Student: The target is a DUF3168 domain-containing protein from Paenibacillaceae, with this sequence: MITDVKAILHAALLGNQALVSLLGGTEIYQLVSPKSETYPRVTYFEVNNRDSFFADDTPIASDIVLQVDIWSKGSTSAIAKEVDRTMKELGYTRTSGADLYEEDTKVYHKALRYRTRIQED

The starting design is a 63-residue minibinder: RLYANFSFDDDADADVDDSIDDAIDYLEKPLEMKNAGQGMSLKHVIALFLFYLLEQLYYRAKQ

Predicted starting complex, target first:
Amino acid sequence: MITDVKAILHAALLGNQALVSLLGGTEIYQLVSPKSETYPRVTYFEVNNRDSFFADDTPIASDIVLQVDIWSKGSTSAIAKEVDRTMKELGYTRTSGADLYEEDTKVYHKALRYRTRIQED
Amino acid sequence: RLYANFSFDDDADADVDDSIDDAIDYLEKPLEMKNAGQGMSLKHVIALFLFYLLEQLYYRAKQ
């Protein structure tokens, strides 16, 4: 049975007290925050979780792709460091990142992509 | 005006060979975020999709 990777991710991010402190609370949400324009915050989403390897037509591993987004009116770097620490502890490898800045809203956005392979039990 | 800078991890040993369903998510999810008022313009959504496409090209060229 495939584990709910989003629930595990959410719990792990909440368990990083340095991250929670930098956010000024538990501003960690799946895809969208319930209150828009709360800064800083972290959101995440999973890209299609597909079985990648089979034994006897039974899946034995899954490729997991996650994007973690950091939204801030200021620097994102300290928050990104703590996100990266948590993701590494979960066994993810960071493959890429994007730094975006919207002049009209003055919002900094750092998008981080992580990939891992989860063995089926 | 939107400023964007993309980086790709040269040390990552990732098999970045995503399906078309994965590509759709890299457009659809940011669009949903924008429509939910998460501080994104349409240019922002397009930039994230380009980011995905460039990631695919980068890792294919690496292999």

How does it sit?

Tutor: The binder's first strand pairs, backbone to backbone, with the target's stretch from T95 to E103. Its first helix lies across target L31, F45 and V47, and its second over S96, H109 and R113. Every structure and outcome here is a model's prediction, not a measurement.

Student: What happens with A4G and E55D?

Tutor: Predicted affinity decreases sharply, and no reliable pose emerges. Binder A4 rested against target L100, while E55, in the second helix, formed salt bridges with target R113 and R115. Glycine may loosen the strand, and aspartate may be too short.

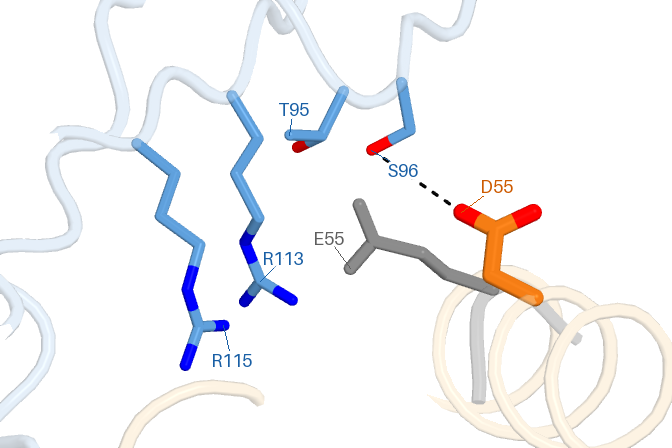
E55D near target T95, S96, R113 and R115, with the old side chain gray, the new one orange and target residues blue. The close-ups each come from a single predicted structure, whose polar contacts are dashed; the discussion ignores those that don't recur across predictions.

Student: And K29E, M33F and Q38H?

Tutor: The calculation strongly disfavors them. Binder K29 and M33, in the first helix, lay against target L31, and loop residue Q38 hydrogen-bonded to target S33 and R41. The mutant's placement is too uncertain to show which change matters.

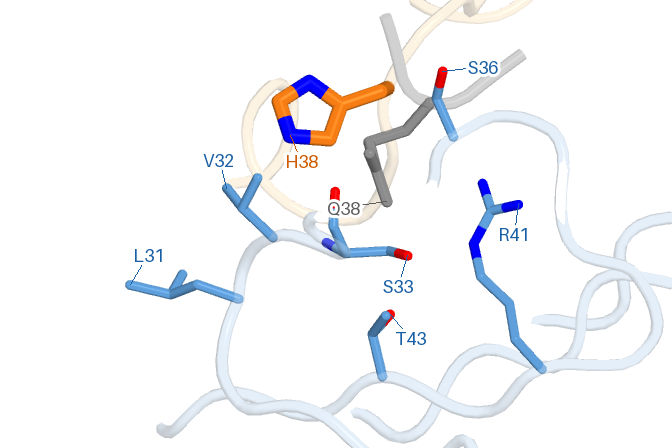
Q38H near target V32, S33 and R41.

Student: What about E28K with F51W?

Tutor: This mutant is predicted to bind more tightly and becomes the working design. Binder position 28 makes no lasting contact either way. In the second helix, W51 keeps phenylalanine's contacts with target S96 through A98 and R113, adds Q67, A111 and L112, and hydrogen-bonds to S96. The larger ring probably fills this patch better, though it is not tested alone.

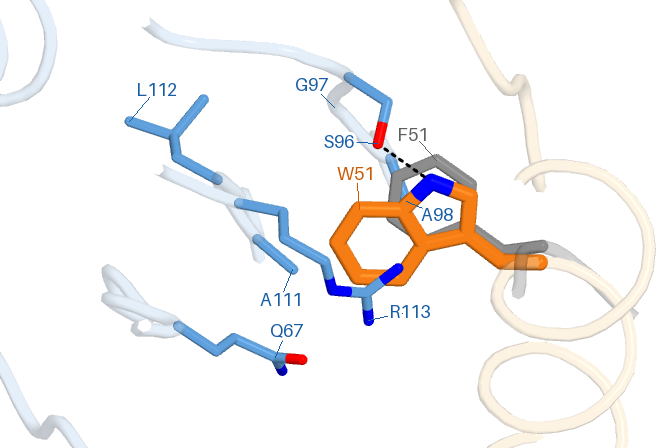
F51W among target Q67, S96, A111, L112 and R113.

Student: How do K29L, L48A and Y59M fare?

Tutor: They are predicted to bind far more weakly, with no dependable pose. Binder K29 touched target F45, L48 covered target L100 and H109, and Y59 hydrogen-bonded to the target's T95 backbone. Alanine may leave a gap, and methionine lacks tyrosine's hydroxyl.

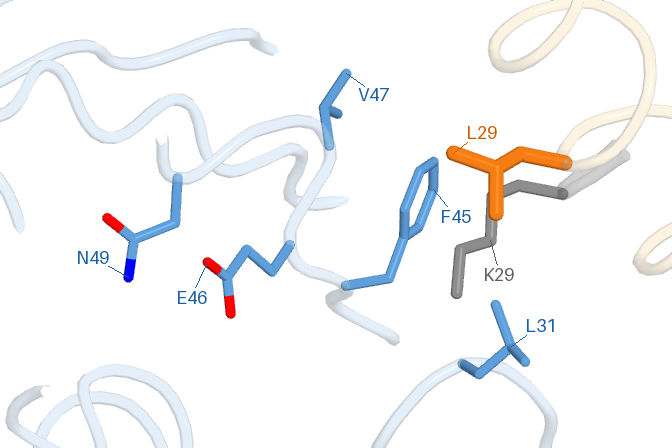
K29L near target L31 and F45.

Student: And L2T, Y3H, A36P and Y52W?

Tutor: Predicted affinity falls steeply. On the binder strand, T2 trades nonpolar contact with target L100 and E102 for a hydrogen bond to E102, and H3 likewise trades packing for a hydrogen bond at target E103. Binder P36 loses target V32, while position 52 stays marginal. The new polar contacts may be poor compensation.

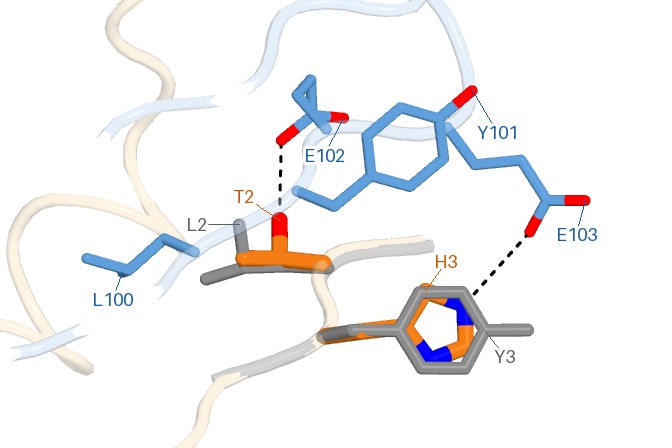
Y3H and L2T beside target L100 through E103.

Student: What do F6M, L48I and Q56M do?

Tutor: The calculation disfavors them. Binder M6 only grazes target A98, where phenylalanine rested, and I48 keeps target L100 but loses H109, perhaps because it branches nearer the backbone. Position 56 loses a faint touch on target R115.

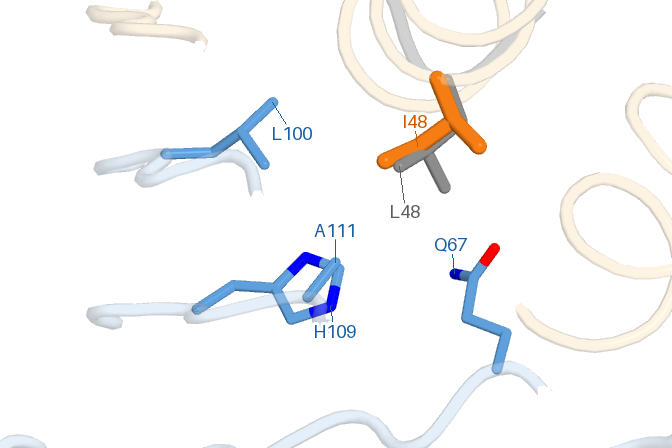
L48I near target L100 and H109.

Student: And A14V, D21E and P30L?

Tutor: Predicted affinity increases, making this the working design. In a binder loop, the bulkier V14 keeps alanine's contact with target R115 and adds T95. Positions 21 and 30 stay off the target, although removing proline could steady the first helix. Either effect may contribute.

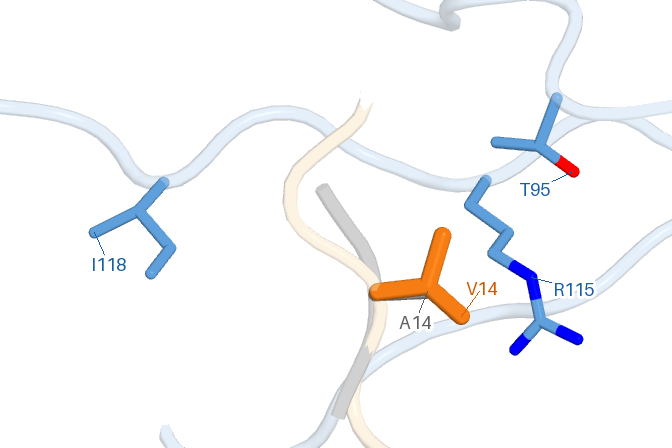
A14V beside target T95 and R115.

Student: What about R1A, E32D and E55Q?

Tutor: Weaker binding is predicted. Binder Q55 still hydrogen-bonds to target S96 and R113 but, being neutral, loses the salt bridges to R113 and R115. The shorter A1 and D32 also give up packing on target E103 and L31, respectively, so charge may be only part of it.

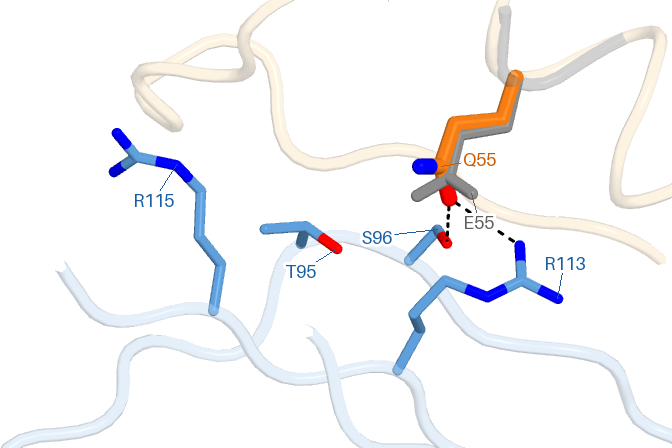
E55Q near target S96, R113 and R115.

Student: And L2F, D9Q, Q38R and E55K?

Tutor: This mutant is heavily disfavored by the calculation. Binder F2 and Q9 preserve their contacts, but R38 loses the hydrogen bonds to target S33 and R41, and K55 loses steady contact altogether. The target's arginines plausibly repel lysine.

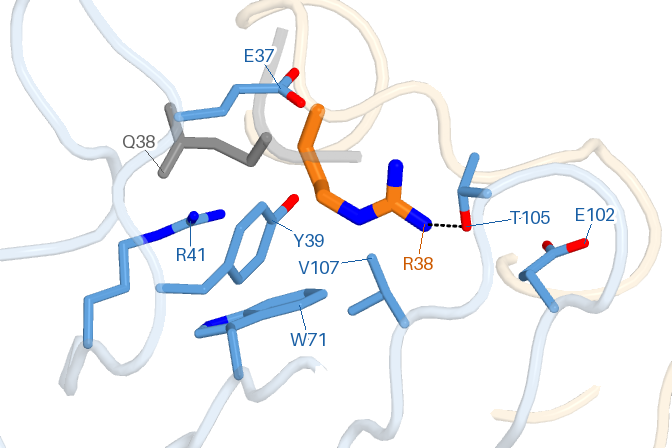
Q38R near target E37, R41 and T105.

Student: How about Y3F, N5Q, F6L and D22N?

Tutor: Predicted affinity is about the same, so the working design stays. Binder F3 still lies against target Y101 and E103, Q5 pairs with target D99, and L6 covers target A98. Position 22 remains peripheral. Backbone pairing can survive such similar side chains.

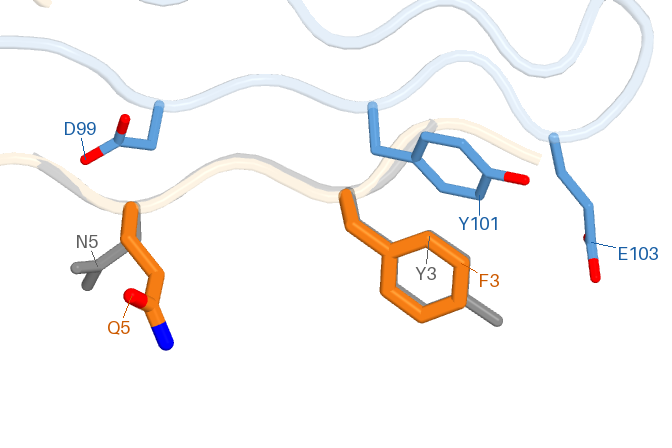
Y3F and N5Q along target D99, Y101 and E103.

Student: And D9N, L30V, K34Y and L54G?

Tutor: The calculation shows no real preference, and they are not kept. Binder N9 retains its pairing with target T95 and adds a hydrogen bond to the target's R94 backbone, with no evident payoff. The other positions have no steady contact before or after.

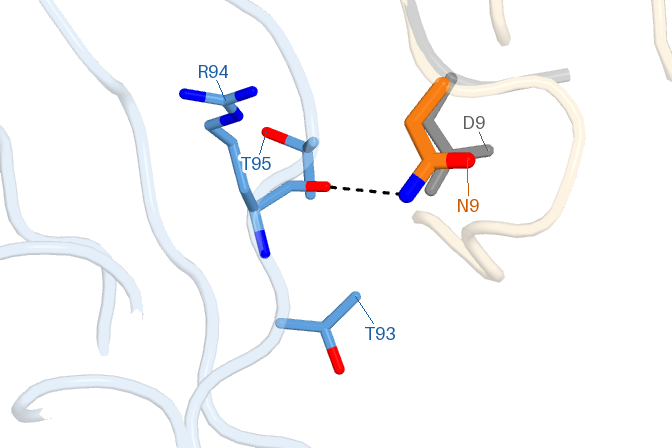
D9N beside target R94 and T95.

Student: What happens with Y3Q and Y26W?

Tutor: The pair is predicted to bind more weakly. In the first helix, W26 keeps target F45 and V47 and a hydrogen bond to Q67, but loses tyrosine's packing on Q67 and its bond to R113. Tyrosine's hydroxyl may suit that polar edge better. Binder Q3 also trades packing on target E103 for a hydrogen bond.

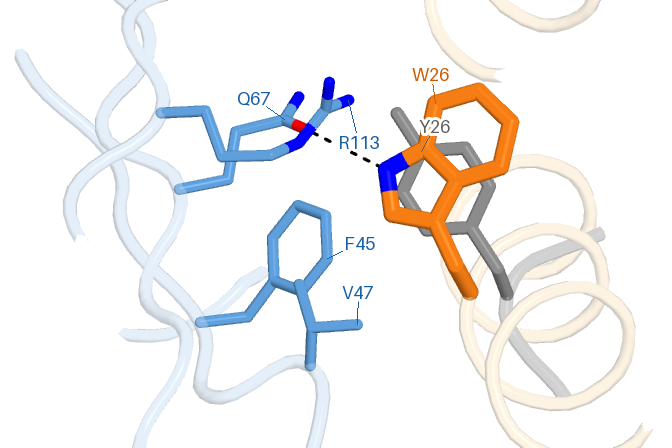
Y26W among target F45, V47, Q67 and R113.

Student: And D18F, K34R, S41A and K43P?

Tutor: The calculation favors this mutant, which becomes the working design. None of the new side chains holds the target, and binder S41 had only brushed target E102. Binder D22 gains a salt bridge with target R50, but that also appeared with the D9N set, without benefit. The contacts leave this gain unexplained.

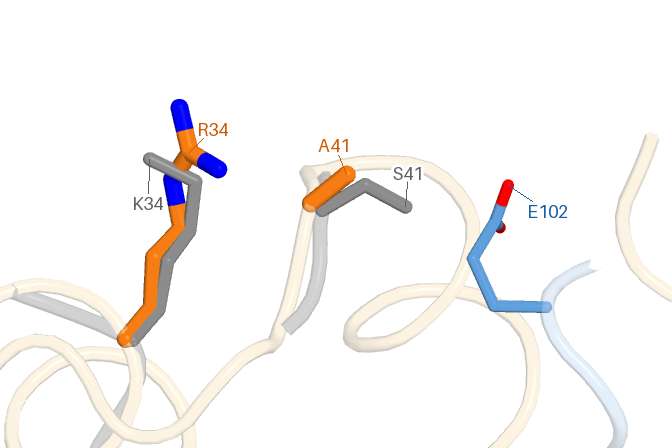
S41A and K34R, shown with target E102.

Student: What about L2Y and Y26Q?

Tutor: Predicted affinity decreases. Binder Y2 loses target L100. Binder Q26 keeps target F45 and a hydrogen bond to Q67 but loses V47 and R113, suggesting that a polar tip cannot substitute for the whole ring.

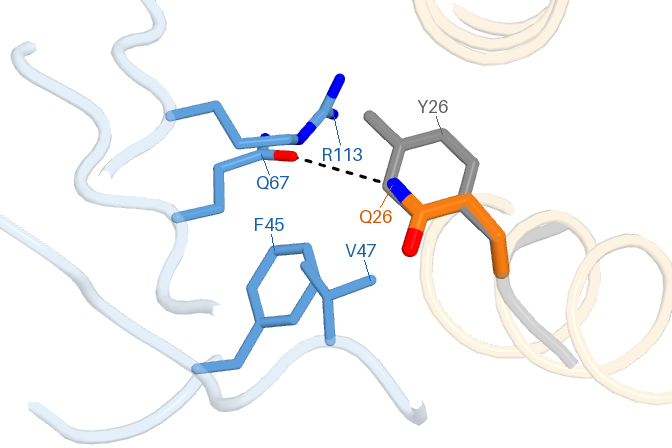
Y26Q among target F45, V47, Q67 and R113.

Student: And D25S with M40E?

Tutor: They are disfavored by the calculation. Binder S25 merely skims target N49, where aspartate had no stable contact. In the loop between the helices, E40 loses methionine's contact with target W71, and neighboring binder Q38 loses some hydrogen bonds. A carboxylate probably suits that aromatic surface poorly.

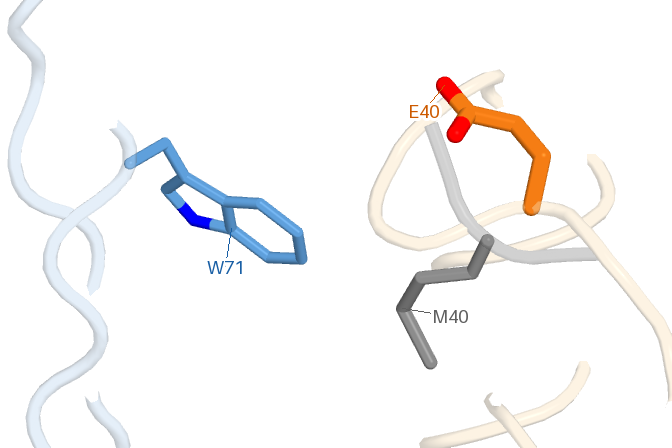
M40E near target W71.

Student: How do F8H, V14W and Y26H fare?

Tutor: The mutant is predicted to bind more weakly. Binder H8 still touches target S96, and W14 adds target V65. However, H26 keeps only target F45 and V47, losing Q67 and R113, perhaps for lack of reach.

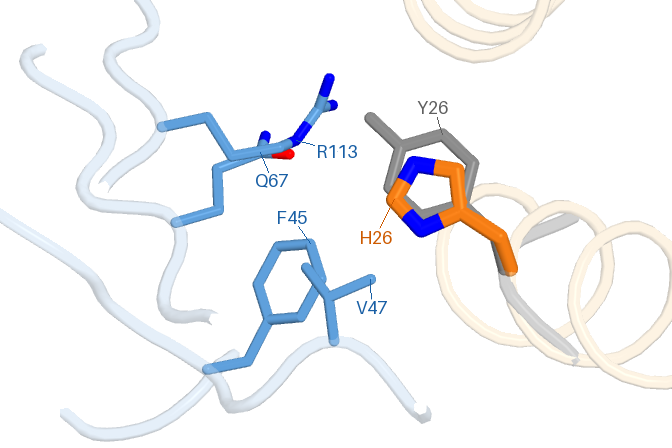
Y26H among target F45, V47, Q67 and R113.

Student: And Y3E, E32I, H44F and W51V?

Tutor: Predicted affinity drops greatly. Binder V51 only grazes target S96 and R113, vacating the broad patch tryptophan covered. Binder F44 loses its hold on target H109, E3 loses target E103, and I32 slips off target L31. The vacancy is a likely contributor, but the causes cannot be separated.

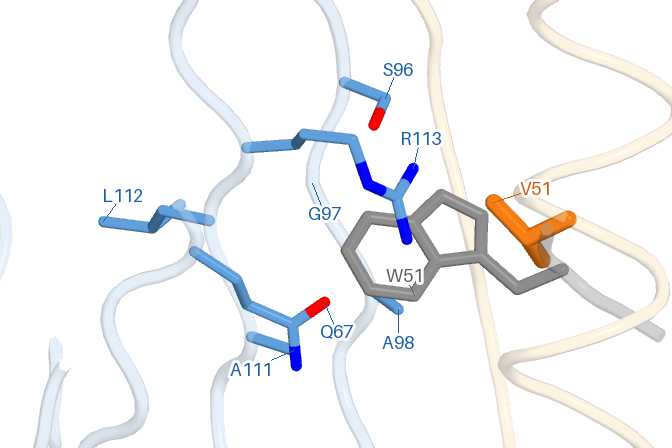
W51V among target Q67, S96, A111, L112 and R113.

Student: Which design comes out best overall?

Tutor: The one carrying A14V, D18F, D21E, E28K, P30L, K34R, S41A, K43P and F51W. It is predicted to bind far more tightly than the start, with a confidently modelled interface: RLYANFSFDDDADVDVDFSIEDAIDYLKKLLEMRNAGQGMALPHVIALFLWYLLEQLYYRAKQ

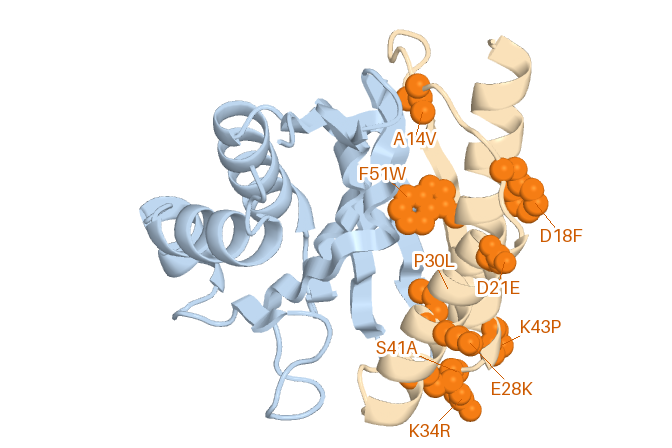
The final complex, with the target pale blue, the binder pale orange and side chains that differ from the start as orange spheres.

Student: So what does this target want?

Tutor: The predictions favor a binder strand paired along target T95 to E103, with a nonpolar residue such as leucine at position 2 and tyrosine or phenylalanine at 3. On the helices, they favor W51 over target S96 through A98, Y26 spanning target F45, V47, Q67 and R113, and E55 facing the target's arginines. Binder H44 and L48 cover target L100 and H109. In the loops, V14 meets target T95, Q38 bonds to target S33 and R41, and M40 lies on target W71.

They argue against shrinking position 51, replacing Y26 or Q38, shortening E55 or changing its charge, and putting an acid at 40. Since replacements always came in groups, each of these preferences remains an inference.